# Fitting an antibody to a PqqD family protein

The starting design is an antibody Fv, a pair of heavy and light variable domains, set against the helices and a neighbouring strand of a PqqD family protein from Microbacterium. Every structure and outcome here comes from computation, not from an assay.

Target sequence: MSIGVAPSVGVEIADDAVYAAALPDGPIIVLRDSAQLIWQEAVGRERDQAIAAIAGLTGEAEGAISGPFHAFVDELVALGLLRED

Starting design: VH: EVQLVESGPALVKPTQTLTLTCSFSGFSPSTSYFQISWIRQPPGKALEWLALIGVNDNNKYITYSSSLKTRLTISKDTSKSQVVLTMTNMDPVDTATYYCARMEMGAYFEGEDYGLWGRGTLVTVSS VL: QPVLTQPPSASGTPGQRVTISCSGSSSNIGFFDVSWYQQVPGTAPKLLIYGNNRRPSGVPDRFSGSKSATSASLAISGLQSEDEADYYCAARDGSLDDYAVFGGGTKLTVL

Residues are numbered sequentially along each chain, not by an antibody convention.

In CDR-H3, heavy Tyr108 and Glu110 form backbone hydrogen bonds with target Val30 and Ile28. Heavy Phe109 rests on target Pro27 and Ile29, and heavy Ala107 on target Phe72. Light Phe31 nestles among target Ser34, Ile38, Ile65 and Pro68. Target Glu75 makes a salt bridge with light Arg92 and hydrogen bonds with heavy Gln35 and light Tyr99.

Each new design is compared with the incumbent, the best design so far.

## The helical face and the surrounding loops

The first design changes heavy lysine 60 to tyrosine in CDR-H2, where the lysine only grazes target Ala78. This variant is predicted to gain affinity and becomes the incumbent. Tyr60 itself just brushes target Ala78 and Leu79, but heavy Asn56 and Tyr61 now pack against Leu79, and Asn56 hydrogen-bonds to its backbone. Although heavy Gln35 loses its bond to target Glu75, the tyrosine probably helps by seating the loop on the end of the helix.

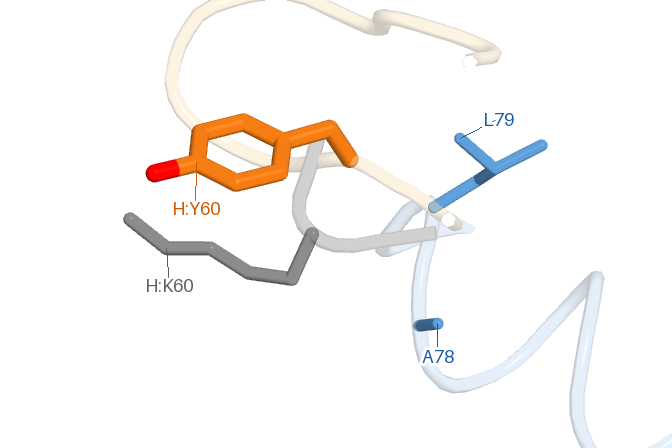
Heavy lysine 60 to tyrosine beside target Ala78 and Leu79, with the old side chain gray, the new one orange and target residues blue. Here and below, any dashes link polar atoms that lie close in one sampled model; only those that persist from model to model count as bonds in the text.

The next edit is light phenylalanine 32 to tyrosine, at a CDR-L1 ring that lies against target Pro68. Following this edit, the modelled complex is less stable. Tyr32 keeps the packing and adds a hydrogen bond to the Pro68 backbone, while light Arg92 loses its hydrogen bond and packing with target Ala71. The new bond may come at the cost of displacing that neighbour.

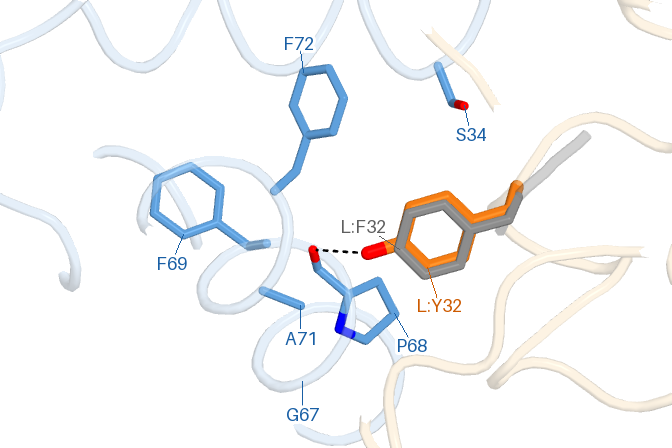
Light phenylalanine 32 to tyrosine, with target Ser34, Pro68, Ala71 and Phe72.

Another design changes heavy glycine 111 to aspartate, at a CDR-H3 position with no lasting target contact. Versus the incumbent, it is predicted to be an equally good binder, so the edit is not kept. The aspartate also stays clear of the target, which probably leaves its charge with little to affect.

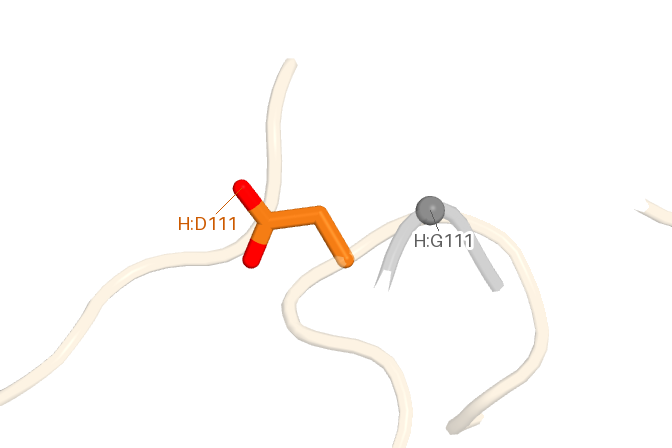
Heavy glycine 111 to aspartate, with the old binder laid onto the new pose and no target residue near enough to draw.

Light serine 27 to histidine alters a CDR-L1 residue that skims target Pro68. In comparison to the incumbent, this binder shows essentially no change in computed affinity, and the serine stays. The histidine reaches target Gly63 and Ala64 as well, but such glancing contacts probably bury too little surface to matter.

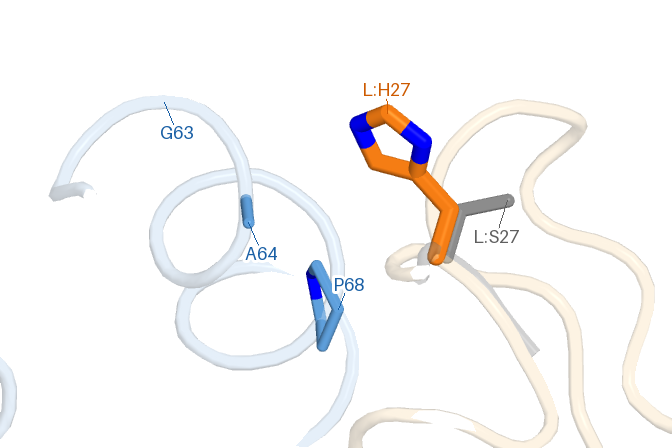
Light serine 27 to histidine near target Gly63, Ala64 and Pro68.

## Around target Pro27 and Ile29

One design combines heavy tyrosine 33 to glycine with heavy tyrosine 60 to phenylalanine. Tyr33, in CDR-H1, packs against target Pro27, while Tyr60 brushes target Ala78 and Leu79. The variant is expected to lose affinity. Gly33 hardly reaches Pro27, Phe60 only grazes Ala78, and heavy Asn56 and Tyr61 let go of Leu79. Weaker packing at both sites is a plausible cause, but the two edits cannot be separated here.

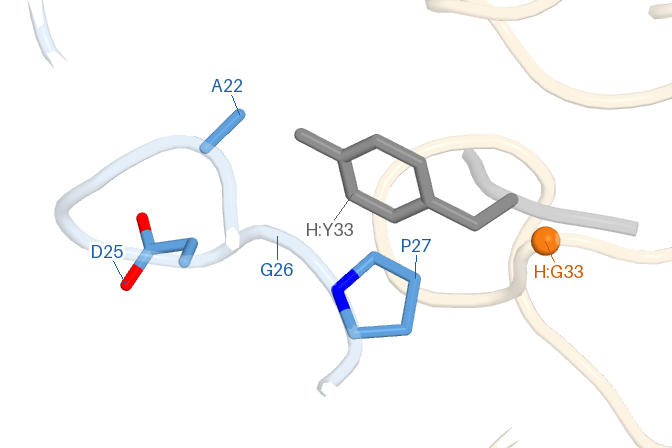
Heavy tyrosine 33 to glycine beside target Ala22, Asp25, Gly26 and Pro27.

The next design pairs heavy phenylalanine 109 to leucine with light aspartate 97 to alanine. The phenylalanine covers target Pro27 and Ile29, and the CDR-L3 aspartate lightly meets target Ala71. Following these edits, the complex is predicted to be about equally stable, and neither is kept. Leu109 holds only Pro27, and Ala97 has no lasting contact. Heavy Tyr33 picks up Ile29 and heavy Gln35 regains target Glu75, while light Arg92 leaves Ala71, so gains and losses may cancel.

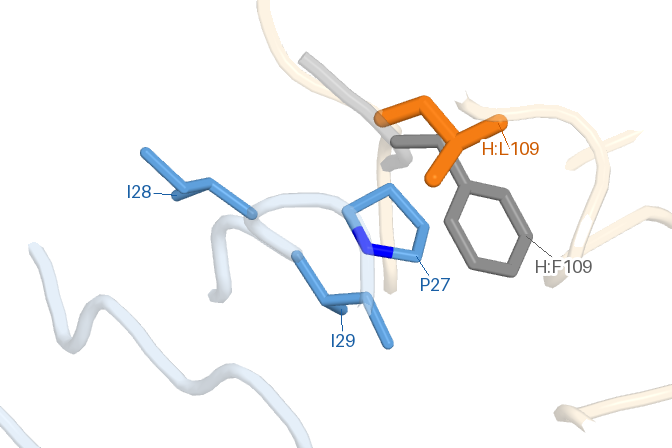
Heavy phenylalanine 109 to leucine, with target Pro27, Ile28 and Ile29.

Heavy phenylalanine 109 to tryptophan edits the same ring over target Pro27 and Ile29. Versus the incumbent, this variant is predicted to be the stronger binder, and it takes over. Tryptophan keeps both contacts and extends to target Leu81. Its larger ring probably covers more of this nonpolar patch.

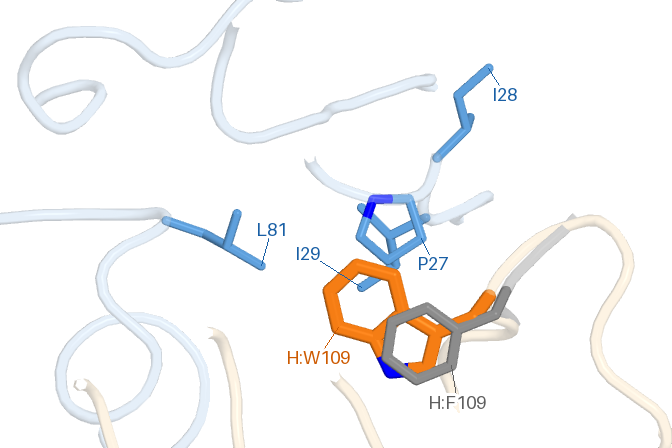
Heavy phenylalanine 109 to tryptophan, with target Pro27, Ile28, Ile29 and Leu81.

A further design makes two edits, heavy tryptophan 109 to phenylalanine and light phenylalanine 31 to tyrosine. Trp109 spans target Pro27, Ile29 and Leu81. Light Phe31 packs among target Ser34, Ile38, Ile65 and Pro68, with a backbone hydrogen bond to Ser34. In comparison to the incumbent, the binder shows a large loss of predicted affinity, and it cannot be placed reliably on the target. The previous incumbent differs from it only at light 31, which implicates the tyrosine. Its hydroxyl may find neither room nor a partner in that largely nonpolar pocket.

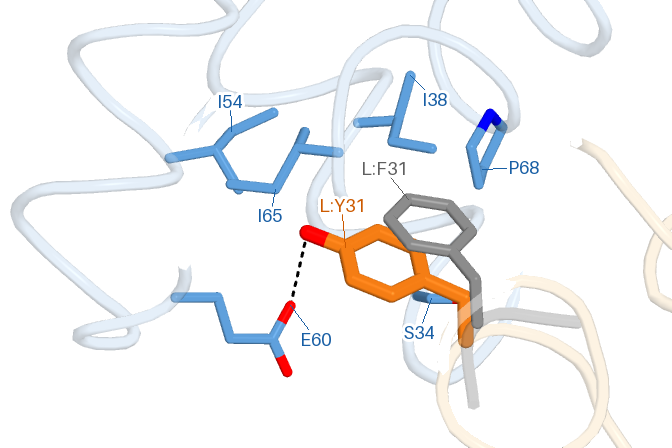
Light phenylalanine 31 to tyrosine, with target Ser34, Ile38, Ile65 and Pro68.

## Along the helix bearing target Glu75

Light tyrosine 99 to valine edits a CDR-L3 residue that, in the incumbent, makes only slight contact with target Glu75. The variant is predicted to lose affinity. Valine has no lasting target contact, light Arg92 loses its hydrogen bond to target Ala71, and heavy Glu110 slips off target Val30. New packing by heavy Ala107 and Tyr108, and a salt bridge from light Arg54 to target Asp33, do not compensate. The tyrosine may serve mainly to support the loops around it.

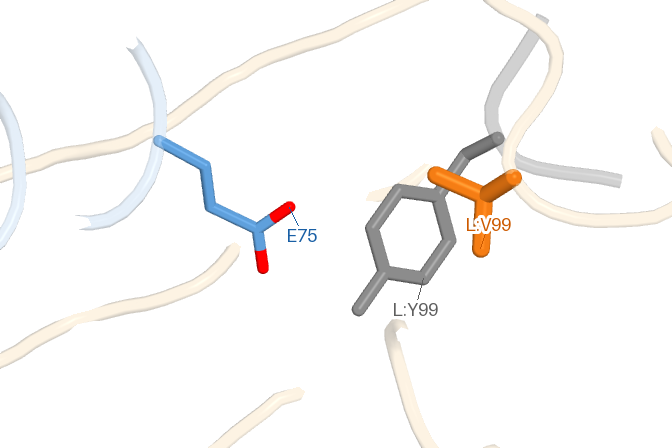
Light tyrosine 99 to valine near target Glu75.

Heavy tyrosine 61 to aspartate replaces a CDR-H2 ring lying across target Glu75, Ala78 and Leu79. Following this edit, the complex is computed to be far less stable. No dependable pose emerges, so the new contacts are unknown. Aspartate probably gives up the ring's packing while bringing a negative charge close to Glu75.

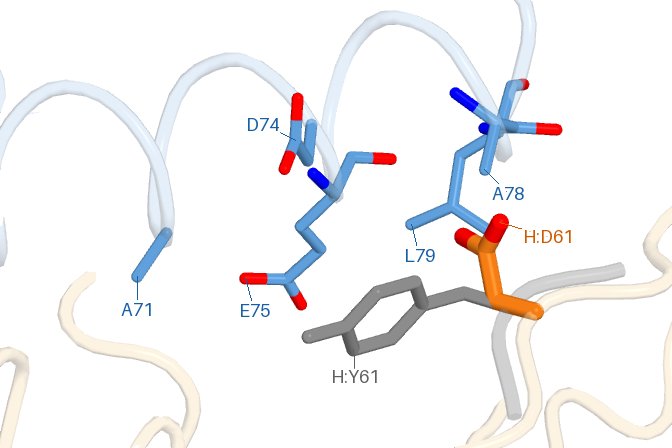
Heavy tyrosine 61 to aspartate, with the variant laid onto the earlier design's pose beside target Asp74, Glu75, Ala78 and Leu79.

Next comes light glycine 94 to valine, where CDR-L3 passes lightly over target Gly67, Pro68 and Ala71. Versus the incumbent, this variant is predicted to be a much weaker binder, and its position on the target is uncertain. A branched side chain may crowd the helix, or the loop may need a backbone shape that only glycine adopts easily.

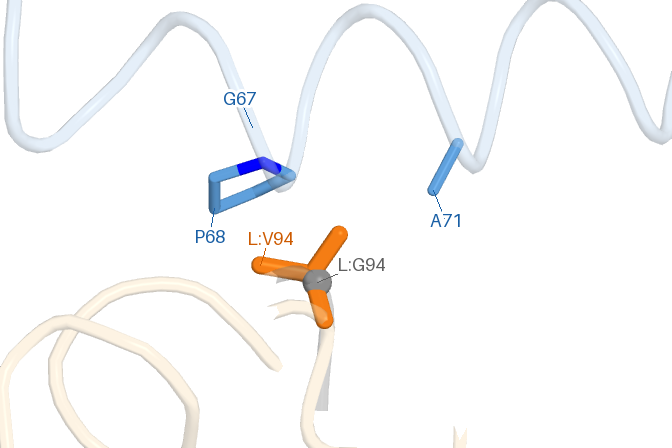
Light glycine 94 to valine, with target Gly67, Pro68 and Ala71.

## The heavy-chain loops and the rim

Heavy tyrosine 33 to phenylalanine removes the hydroxyl from the ring resting on target Pro27. In comparison to the incumbent, this binder shows a large drop in modelled affinity. Phe33 adds packing on target Ile29 and Leu79, and heavy Gln35 regains target Glu75. However, heavy Tyr61 loses Leu79, and heavy Ala107 loses target Ile29 and Phe72. The ring may settle where it disturbs its neighbours, though the contacts do not explain the size of the drop.

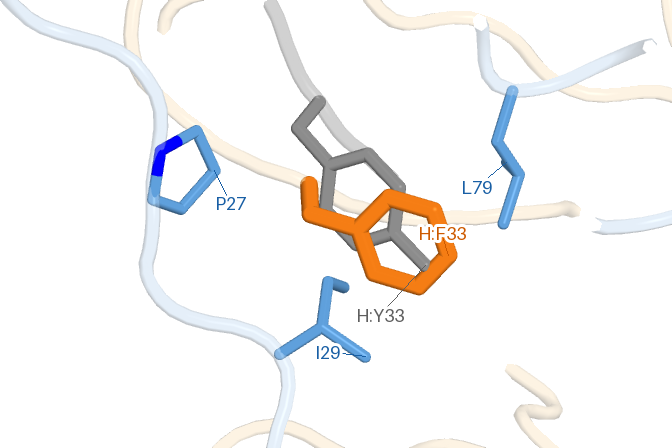
Heavy tyrosine 33 to phenylalanine, with target Pro27, Ile29 and Leu79.

Another design joins heavy glycine 106 to glutamate with heavy tryptophan 109 to phenylalanine. Gly106, in CDR-H3, has no lasting target contact, while Trp109 covers target Pro27, Ile29 and Leu81. The variant is expected to gain affinity and becomes the incumbent with both edits. Glu106 hydrogen-bonds to target Ser34 and packs against target Phe72, and heavy Gln35 recovers target Glu75. Phe109 gives up Leu81, and heavy Ala107 leaves Ile29.

This design differs only at heavy 106 from the earlier Phe109 incumbent that tryptophan surpassed, so the glutamate earns the credit. It probably suits the site by offering both a nonpolar stem and a polar tip.

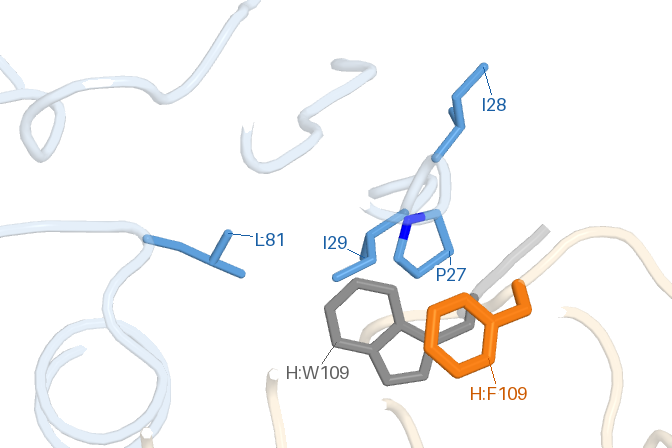
Heavy tryptophan 109 to phenylalanine, with target Pro27, Ile28, Ile29 and Leu81.

Light serine 26 to leucine changes a CDR-L1 residue that skirts target Ala64 and Pro68. Following this edit, the predicted complex is less stable. Leucine packs against target Glu60 and Ala64, but heavy Gln35 and Glu106 lose their hydrogen bonds and heavy Ala107 leaves target Phe72. Extra bulk at the rim may tilt the antibody away from more valuable contacts.

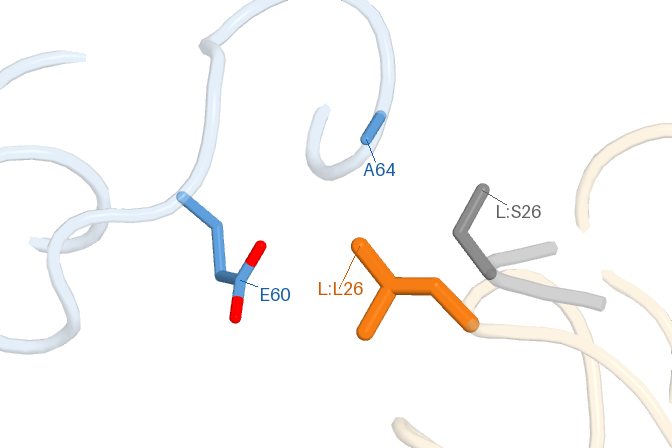
Light serine 26 to leucine beside target Glu60 and Ala64.

Heavy tyrosine 60 to phenylalanine, here on its own, edits the ring that brushes target Ala78 and Leu79. Versus the incumbent, the variant is computed to be a far weaker binder. Phe60 keeps no lasting target contact, and heavy Asn59 comes off Leu79. Both designs carrying Phe60 loosen this loop's hold on Leu79, suggesting that the hydroxyl helps position it, though no specific bond accounts for the effect.

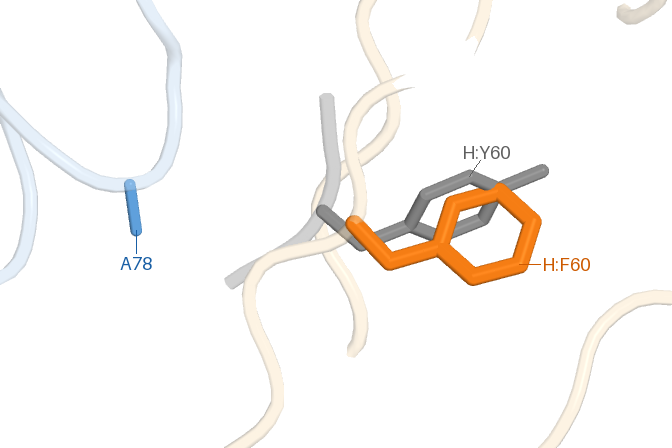
Heavy tyrosine 60 to phenylalanine near target Ala78.

## What the target wants

The best design overall carries heavy lysine 60 to tyrosine and heavy glycine 106 to glutamate, with heavy 109 back at phenylalanine. It is predicted to bind far better than the start, with a confidently modelled interface.

Final design: VH: EVQLVESGPALVKPTQTLTLTCSFSGFSPSTSYFQISWIRQPPGKALEWLALIGVNDNNYYITYSSSLKTRLTISKDTSKSQVVLTMTNMDPVDTATYYCARMEMEAYFEGEDYGLWGRGTLVTVSS VL: QPVLTQPPSASGTPGQRVTISCSGSSSNIGFFDVSWYQQVPGTAPKLLIYGNNRRPSGVPDRFSGSKSATSASLAISGLQSEDEADYYCAARDGSLDDYAVFGGGTKLTVL

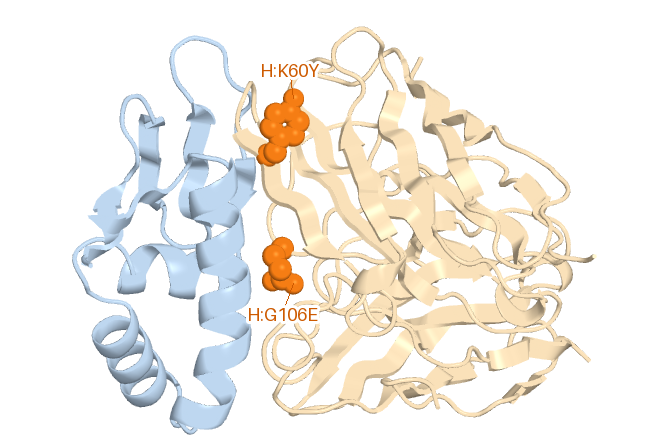
The whole final complex, with the target pale blue, the binder pale orange and side chains that differ from the start as orange spheres.

The predictions favor aromatic rings on the target's nonpolar patches: light Phe31 by target Ile38 and Ile65, light Phe32 on target Pro68, heavy Tyr33 on target Pro27, and heavy Tyr61 on target Ala78 and Leu79. Heavy 109 suits a large nonpolar residue over target Pro27 and Ile29. Tryptophan improves on phenylalanine there, but is untried alongside Glu106.

They also favor glutamate at heavy 106, reaching target Ser34 and Phe72, and tyrosine at heavy 60 and light 99, probably as loop supports. The best design retains heavy Tyr108's backbone bond to target Val30, and engages target Glu75 through light Arg92 and heavy Gln35.

The predictions disfavor treating tyrosine and phenylalanine as interchangeable, placing an acid at heavy 61, or adding bulk at light 94 or 26. A new contact appears worthwhile only when the surrounding loops keep their hold on the target.